The target is the bacterial small ribosomal subunit protein bS20.

Target sequence: MAKRSRSVLKRIRQNEERRRRNRHYRTMVKNIVKKVRAAVESKDLEEARALLPEAVSIINKAVAKGVLHWRNASRKVSRLSRMVNSLQRQSSAS

Starting minibinder sequence: MDLYEEVDEAGKEFFRLIVSSIDEEAMEELMRFKRRLQRLRREGDEEGMRELLEEVREAIRRYQ

Folding the sequences together gives this model.
Amino acid sequence: MAKRSRSVLKRIRQNEERRRRNRHYRTMVKNIVKKVRAAVESKDLEEARALLPEAVSIINKAVAKGVLHWRNASRKVSRLSRMVNSLQRQSSAS
Amino acid sequence: MDLYEEVDEAGKEFFRLIVSSIDEEAMEELMRFKRRLQRLRREGDEEGMRELLEEVREAIRRYQ
């Protein structure tokens, strides 16, 4: 069984702190995505349009912090945009 | 910073540039860049990664 040094233990603690921060940012992203979806489901175009920039800002921060890879972030933004744009087209047609 | 990291940083820069426009075609282009980078890294194709870096930088210039 390998003996752990102080530098190994320090890296373990730093990795745990990073995981906690990453989970926090992932939760923030999850919550704002939920809010956008809820606004779209309730046909609240005004709220959905207001929430979209906030969602983009939170996702962009997650990328800047290294929590979310830009590839995953771009997919999330694309899906949110499609939901809001679809709602906007429905509102205009009626 | 090694070549892979340079391409990945350019990809992140392109993402941050185009994310506010929320352009589906630009997002798909970015995803294609990422897939190419992963393949080129796996193959160890440094010349291919240099080519990709220039393509990403040109894409950035188009959207500015």

Every structure and outcome here is a computational prediction of the interface, not a laboratory measurement.

## Mutant 1: G11L

G11 lies in helix 1 of the binder, and it has no assignable contacts because the starting design cannot be placed reliably on the target. With leucine here, the design is far superior by the score, and it becomes the working design.

The binder now adopts a defined pose, with L11 against target W70. Leucine probably supplies a nonpolar surface for the indole ring, and it may also steady the helix, which glycine tends to weaken.

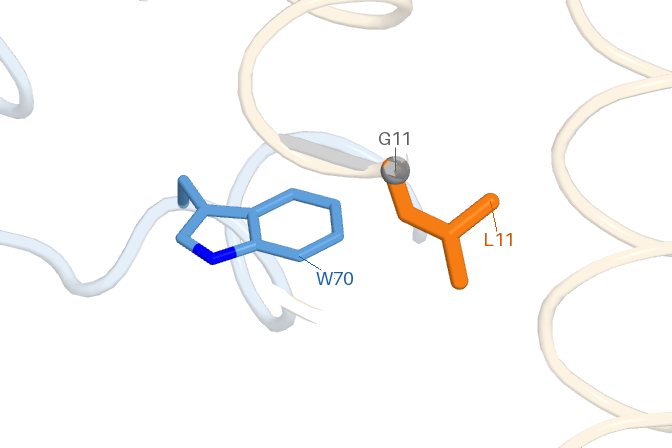
G11L beside target W70, with the old binder laid onto the new pose, the old side chain in gray, the new one in orange and target residues in blue. Only one of the repeated predictions is pictured each time, with dashes for its possible hydrogen bonds; the text goes by what most predictions agree on, which may be fewer bonds.

## Mutant 2: F15V/K34F

Binder F15, in helix 1, rests against target W70, A73 and S74. Binder K34, in helix 2, lies along target R71 and hydrogen-bonds to its backbone and to S74. The double mutant scores as far inferior to the working design.

No dependable pose remains. Either the smaller side chain at 15 or the loss of the lysine's hydrogen bonds could be responsible.

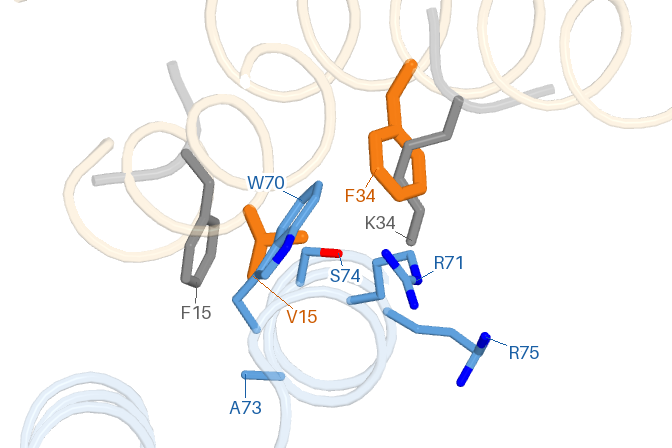
F15V/K34F laid onto the earlier pose, near target W70, R71, A73, S74 and R75.

## Mutant 3: D8E/L11F

Both mutations enlarge side chains in helix 1, where D8 forms a salt bridge with target R71 and L11 meets target W70. By the score, the result is far inferior.

The binder's placement becomes uncertain. Since the charge at 8 and the nonpolar character at 11 are preserved, size or shape is the likely problem, although neither mutation can be singled out.

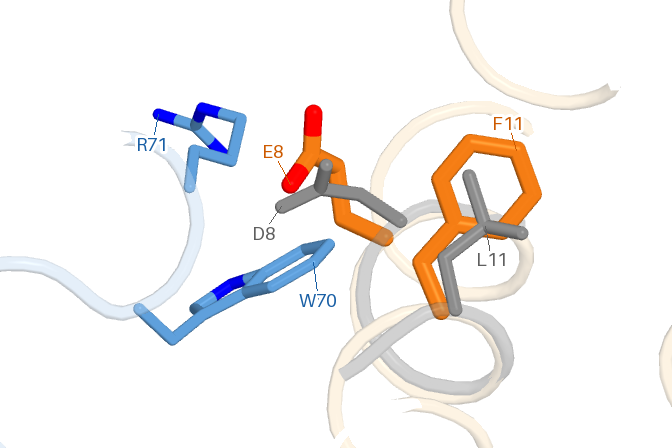
D8E/L11F superimposed on the earlier pose, with target W70 and R71.

## Mutant 4: F15V

Here the only change is valine in place of the binder ring that contacts target W70, A73 and S74. This mutant is far inferior by the score.

The pose is again lost, so F15V is enough to account for mutant 2, and the effect of K34F remains unknown. Valine is probably too short to span the surface that the ring covers, and its β-branching is less suited to a helix.

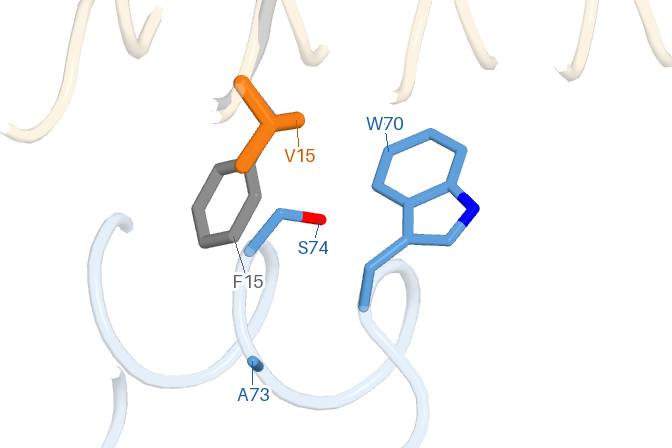
F15V laid onto the earlier pose, facing target W70, A73 and S74.

## Mutant 5: M31F

M31, in the binder's helix 2, sits against target S74 and S78. Phenylalanine proves inferior by the score, and methionine stays.

F31 keeps both contacts and adds target R75. Binder D8 and L30 settle against target W70, while binder K34 loses its hydrogen bond to the R71 backbone. A rigid ring may fit this polar surface less well than flexible methionine does. Additional contacts do not necessarily make a better design.

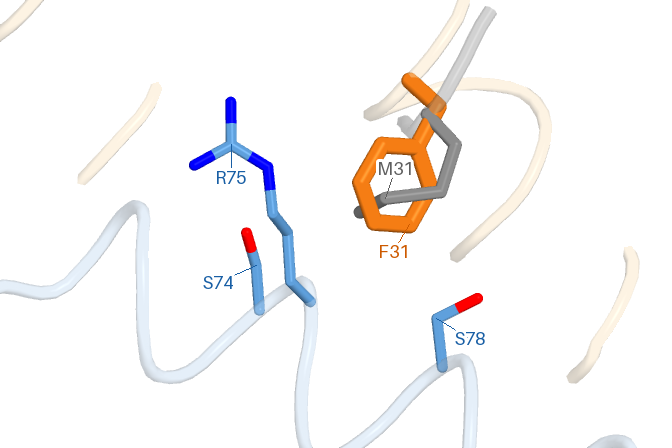
M31F with target S74, R75 and S78.

## Mutant 6: F15Y

This mutation adds a hydroxyl to the binder ring lying on target W70, A73 and S74. The score is essentially unchanged, and the working design keeps F15.

Y15 retains the packing and gains a hydrogen bond to target N60. Together with F15V, this suggests that the large ring is what matters. The new bond may only repay the cost of removing water from the hydroxyl.

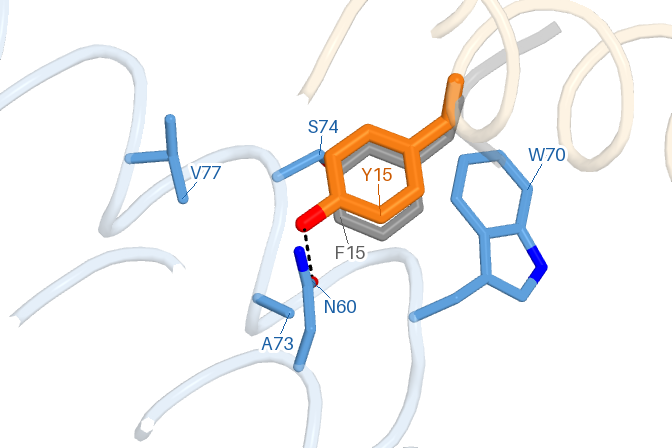
F15Y among target N60, W70, A73, S74 and V77.

## Mutant 7: F15T/L30T

Threonine replaces both F15, which covers target W70, A73 and S74, and L30 in helix 2, which only grazes W70 and S74. The pair is far inferior by the score.

No reliable complex is predicted. Threonine resembles valine in shape, so the missing ring is probably explanation enough, and little can be concluded about L30T.

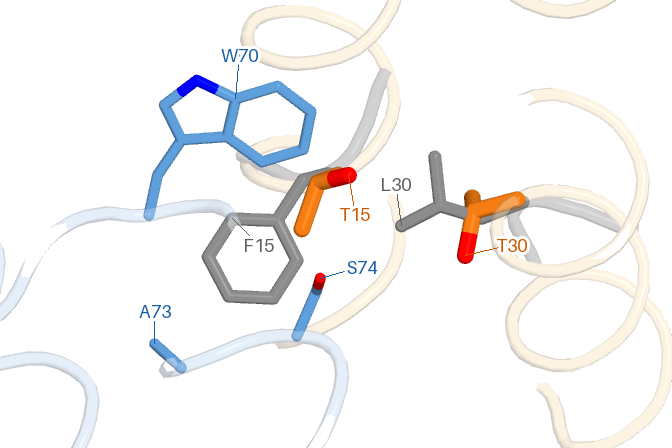
F15T/L30T overlaid on the earlier pose, with target W70, A73 and S74.

## Mutant 8: E24I/K34G

Both positions belong to helix 2. Binder E24 contacts and hydrogen-bonds to target N85 and forms a salt bridge with R89. Binder K34 lies against target R71, with hydrogen bonds to its backbone and to S74. The mutant is superior by the score, and both mutations join G11L in the working design.

I24 rests on target S81 and R82, while G34 just brushes target W70. Elsewhere, binder D8 gains a hydrogen bond to W70, binder F15 reaches target V63, and binder E28 forms a salt bridge with target R82. Binder M27 loses contact with target V77 and S78. Giving up the old polar contacts may let helix 1 seat more closely, but the credit cannot be divided between the mutations.

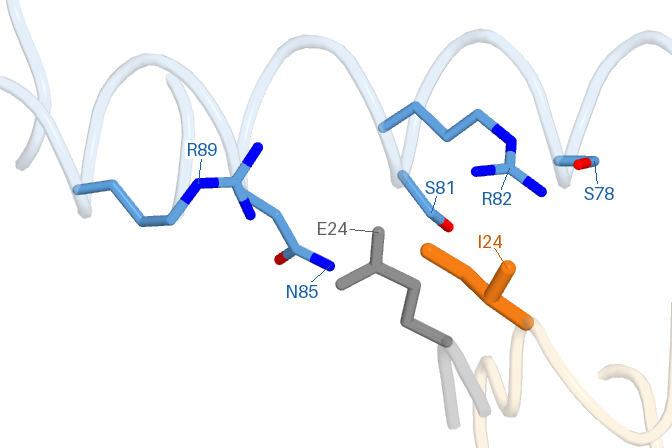
E24I near target S78, S81, R82, N85 and R89.

## Mutant 9: L11D/L30Y

In the working design, binder L11 and L30 both press against target W70, from helices 1 and 2 respectively. Exchanging them for aspartate and tyrosine gives a far inferior score.

The binder no longer has a defined position. A carboxylate is probably a poor substitute for leucine against the indole, and tyrosine may crowd the same ring. Either could explain the result.

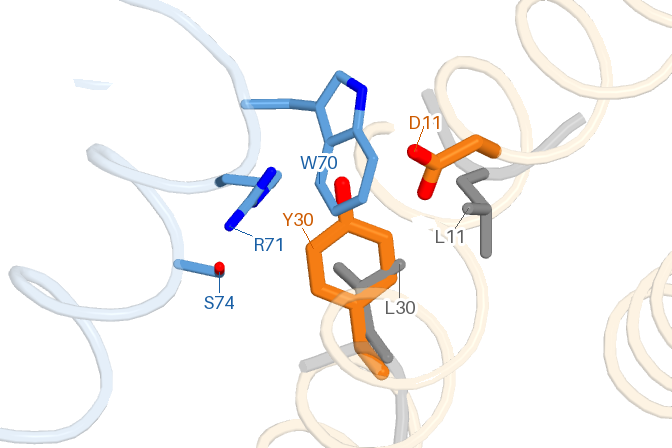
L11D/L30Y laid onto the earlier pose, beside target W70, R71 and S74.

## Mutant 10: R16L/I22L

Binder R16, in helix 1, makes only marginal contact with target A64. Binder I22, in the following loop, lies on target L52 and V56. With leucine at both positions, the mutant is superior by the score and becomes the working design.

L16 packs against target V63 and A64, and L22 keeps the partners of the isoleucine. Binder D8 adds a hydrogen bond to target H69, while the contacts that binder I24 and E28 made with target S81 and R82 disappear. A better nonpolar match at 16 is a plausible cause, though I22L may also contribute.

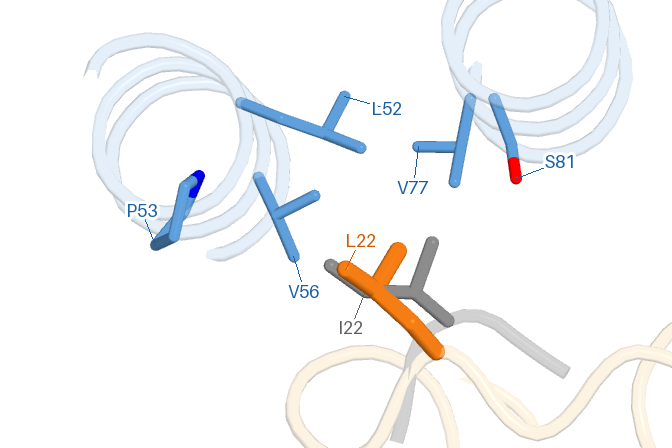
I22L with target L52, P53, V56, V77 and S81.

## Mutant 11: L22R

Arginine replaces the binder's loop leucine, which touches target L52 and V56. By the score this is inferior, so L22 is retained.

R22 touches the same two residues, and the contacts alone do not explain the decline. One possibility is that its methylene groups mimic leucine while its charged tip is poorly solvated beside a nonpolar patch.

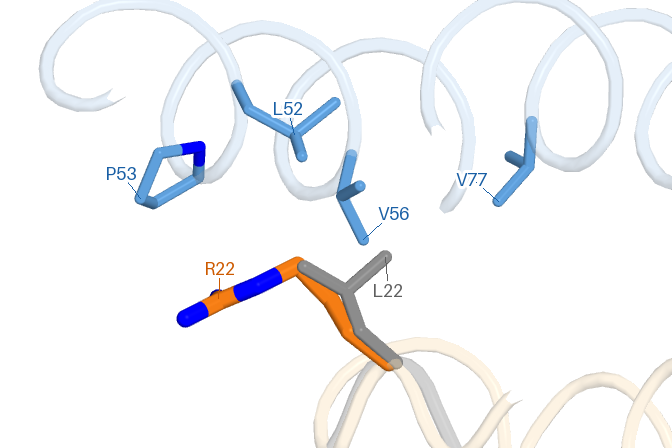
L22R beside target L52, P53, V56 and V77.

## Mutant 12: Q38E/E58A

Binder Q38, in helix 2, scarcely reaches target R71, and binder E58, in helix 3, has no consistent contact with the target. The mutant scores about level with the working design, and neither mutation is kept.

E38 lies against R71 and forms a salt bridge with it, while A58 remains out of steady contact. The ion pair may be worth little because water competes for both charges, or the two mutations may offset each other.

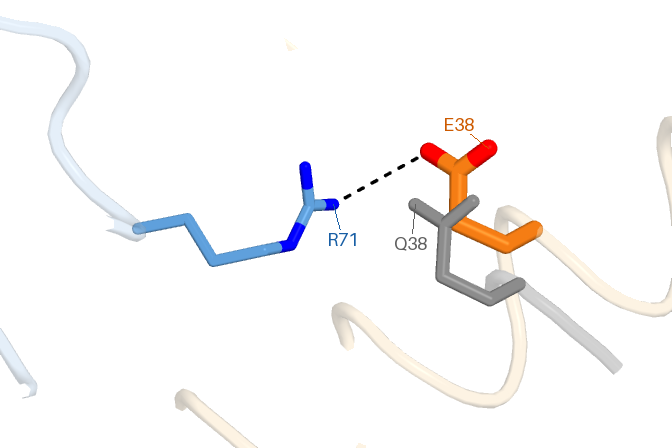
Q38E and target R71.

## Mutant 13: S20P

S20 lies late in the binder's helix 1, in glancing contact with target V56. Proline leaves the score about where it was and is not adopted.

P20 lightly touches target V56 and N60, and binder M27 loses its contact with target S74. Proline usually disrupts helices, but it may be tolerated here because the helix is about to give way to a loop.

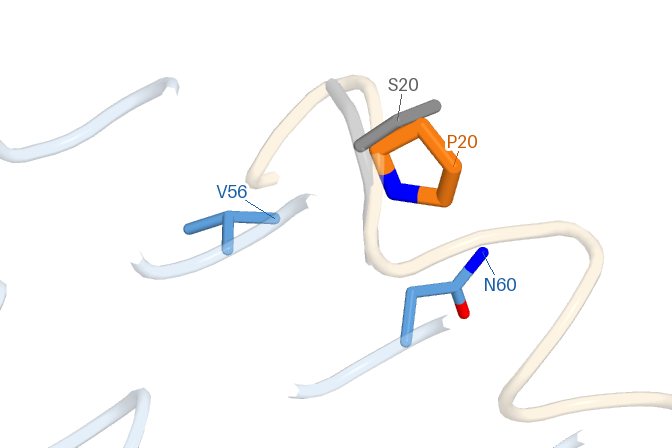
S20P near target V56 and N60.

## Mutant 14: Q38E

Binder Q38, at the edge of contact with target R71, now changes to glutamate on its own. The outcome is equivalent by the score, and Q38 stays.

The packing and salt bridge with R71 reappear. This argues against a benefit masked by E58A in mutant 12, and it suggests that the ion pair adds little predicted affinity.

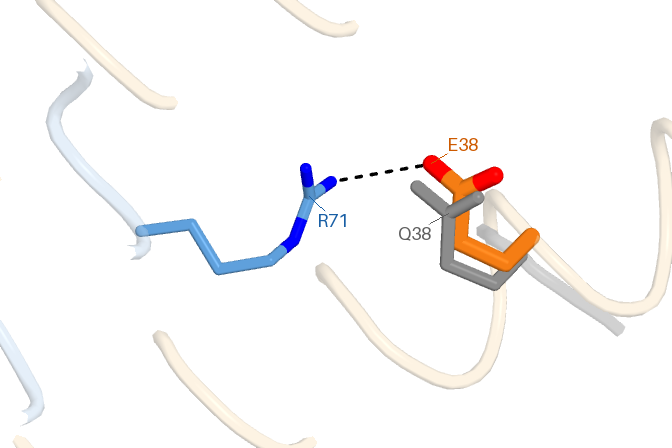
The single mutation Q38E beside target R71.

## Mutant 15: L11V/G34V

Valine shortens binder L11, which rests on target W70, and adds bulk at binder G34, which only skims that residue. The combination is far inferior by the score.

A pose persists, with both valines against W70 and V34 also against target R71. Binder I24 regains target S81. Binder D8, however, loses its hydrogen bonds to target H69 and W70, instead lying against W70 and forming a salt bridge with R71. One or both valines may shift the binder enough to break those bonds, for which the new contacts apparently do not compensate.

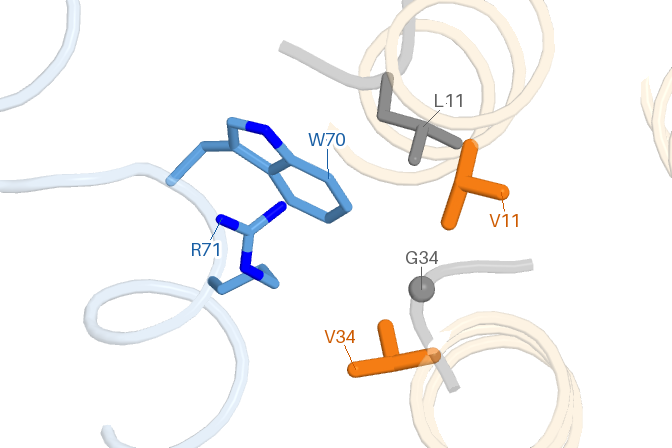
L11V/G34V with target W70 and R71.

## Mutant 16: D8L/F15S

Binder D8 hydrogen-bonds to target H69 and W70, including a backbone bond with W70, and binder F15 spans target V63, W70, A73 and S74. Replacing them with leucine and serine yields a far inferior score, and the working design stands.

The binder cannot be positioned with confidence. Leucine has no side-chain group for hydrogen bonding, and serine lacks the ring. Given the result of F15V, the change at 15 may suffice, leaving the cost of D8L uncertain.

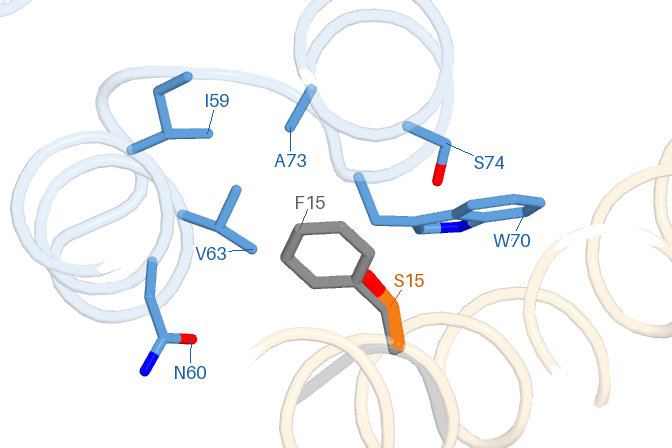
F15S laid onto the earlier pose, among target I59, N60, V63, W70, A73 and S74.

## The resulting design

The best design is mutant 10, which carries G11L/R16L/I22L/E24I/K34G. It is far superior to the start by the score, and its interface is predicted with confidence.

Final sequence: MDLYEEVDEALKEFFLLIVSSLDIEAMEELMRFGRRLQRLRREGDEEGMRELLEEVREAIRRYQ

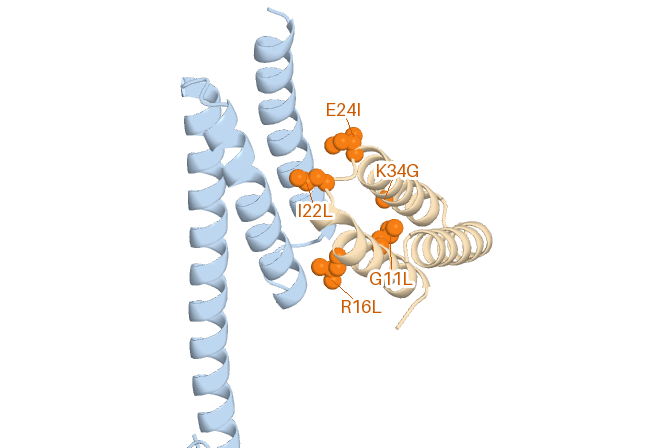
The whole final complex, with the target in pale blue, the binder in pale orange and side chains that differ from the start as orange spheres.

## What the target favors

The predictions favor a binder that surrounds target W70 with nonpolar surface, supplied by L11, F15, L30 and the side chain of K12. The clearest preferences are leucine at 11 and an aromatic ring at 15, either phenylalanine or tyrosine, covering target W70, A73 and S74. Aspartate at 8 adds hydrogen bonds to target H69 and W70, although its contribution is never isolated.

Aliphatic side chains extend this core. Binder L16 covers target V63 and A64, binder V19 meets target V56, N60 and V77, binder L22 covers target L52 and V56, and binder M27 lies on target S74 and V77.

The predictions disfavor a small side chain at binder position 15, arginine at 22 and phenylalanine at 31. Replacing L11 or L30, or adding bulk at G34, also looks risky, though that evidence comes from double mutants. A salt bridge from 38 to target R71, or a hydrogen bond from 15 to target N60, brings no clear predicted gain. Well-fitted nonpolar side chains around W70 and along the L52 to A64 stretch of the target appear to matter more.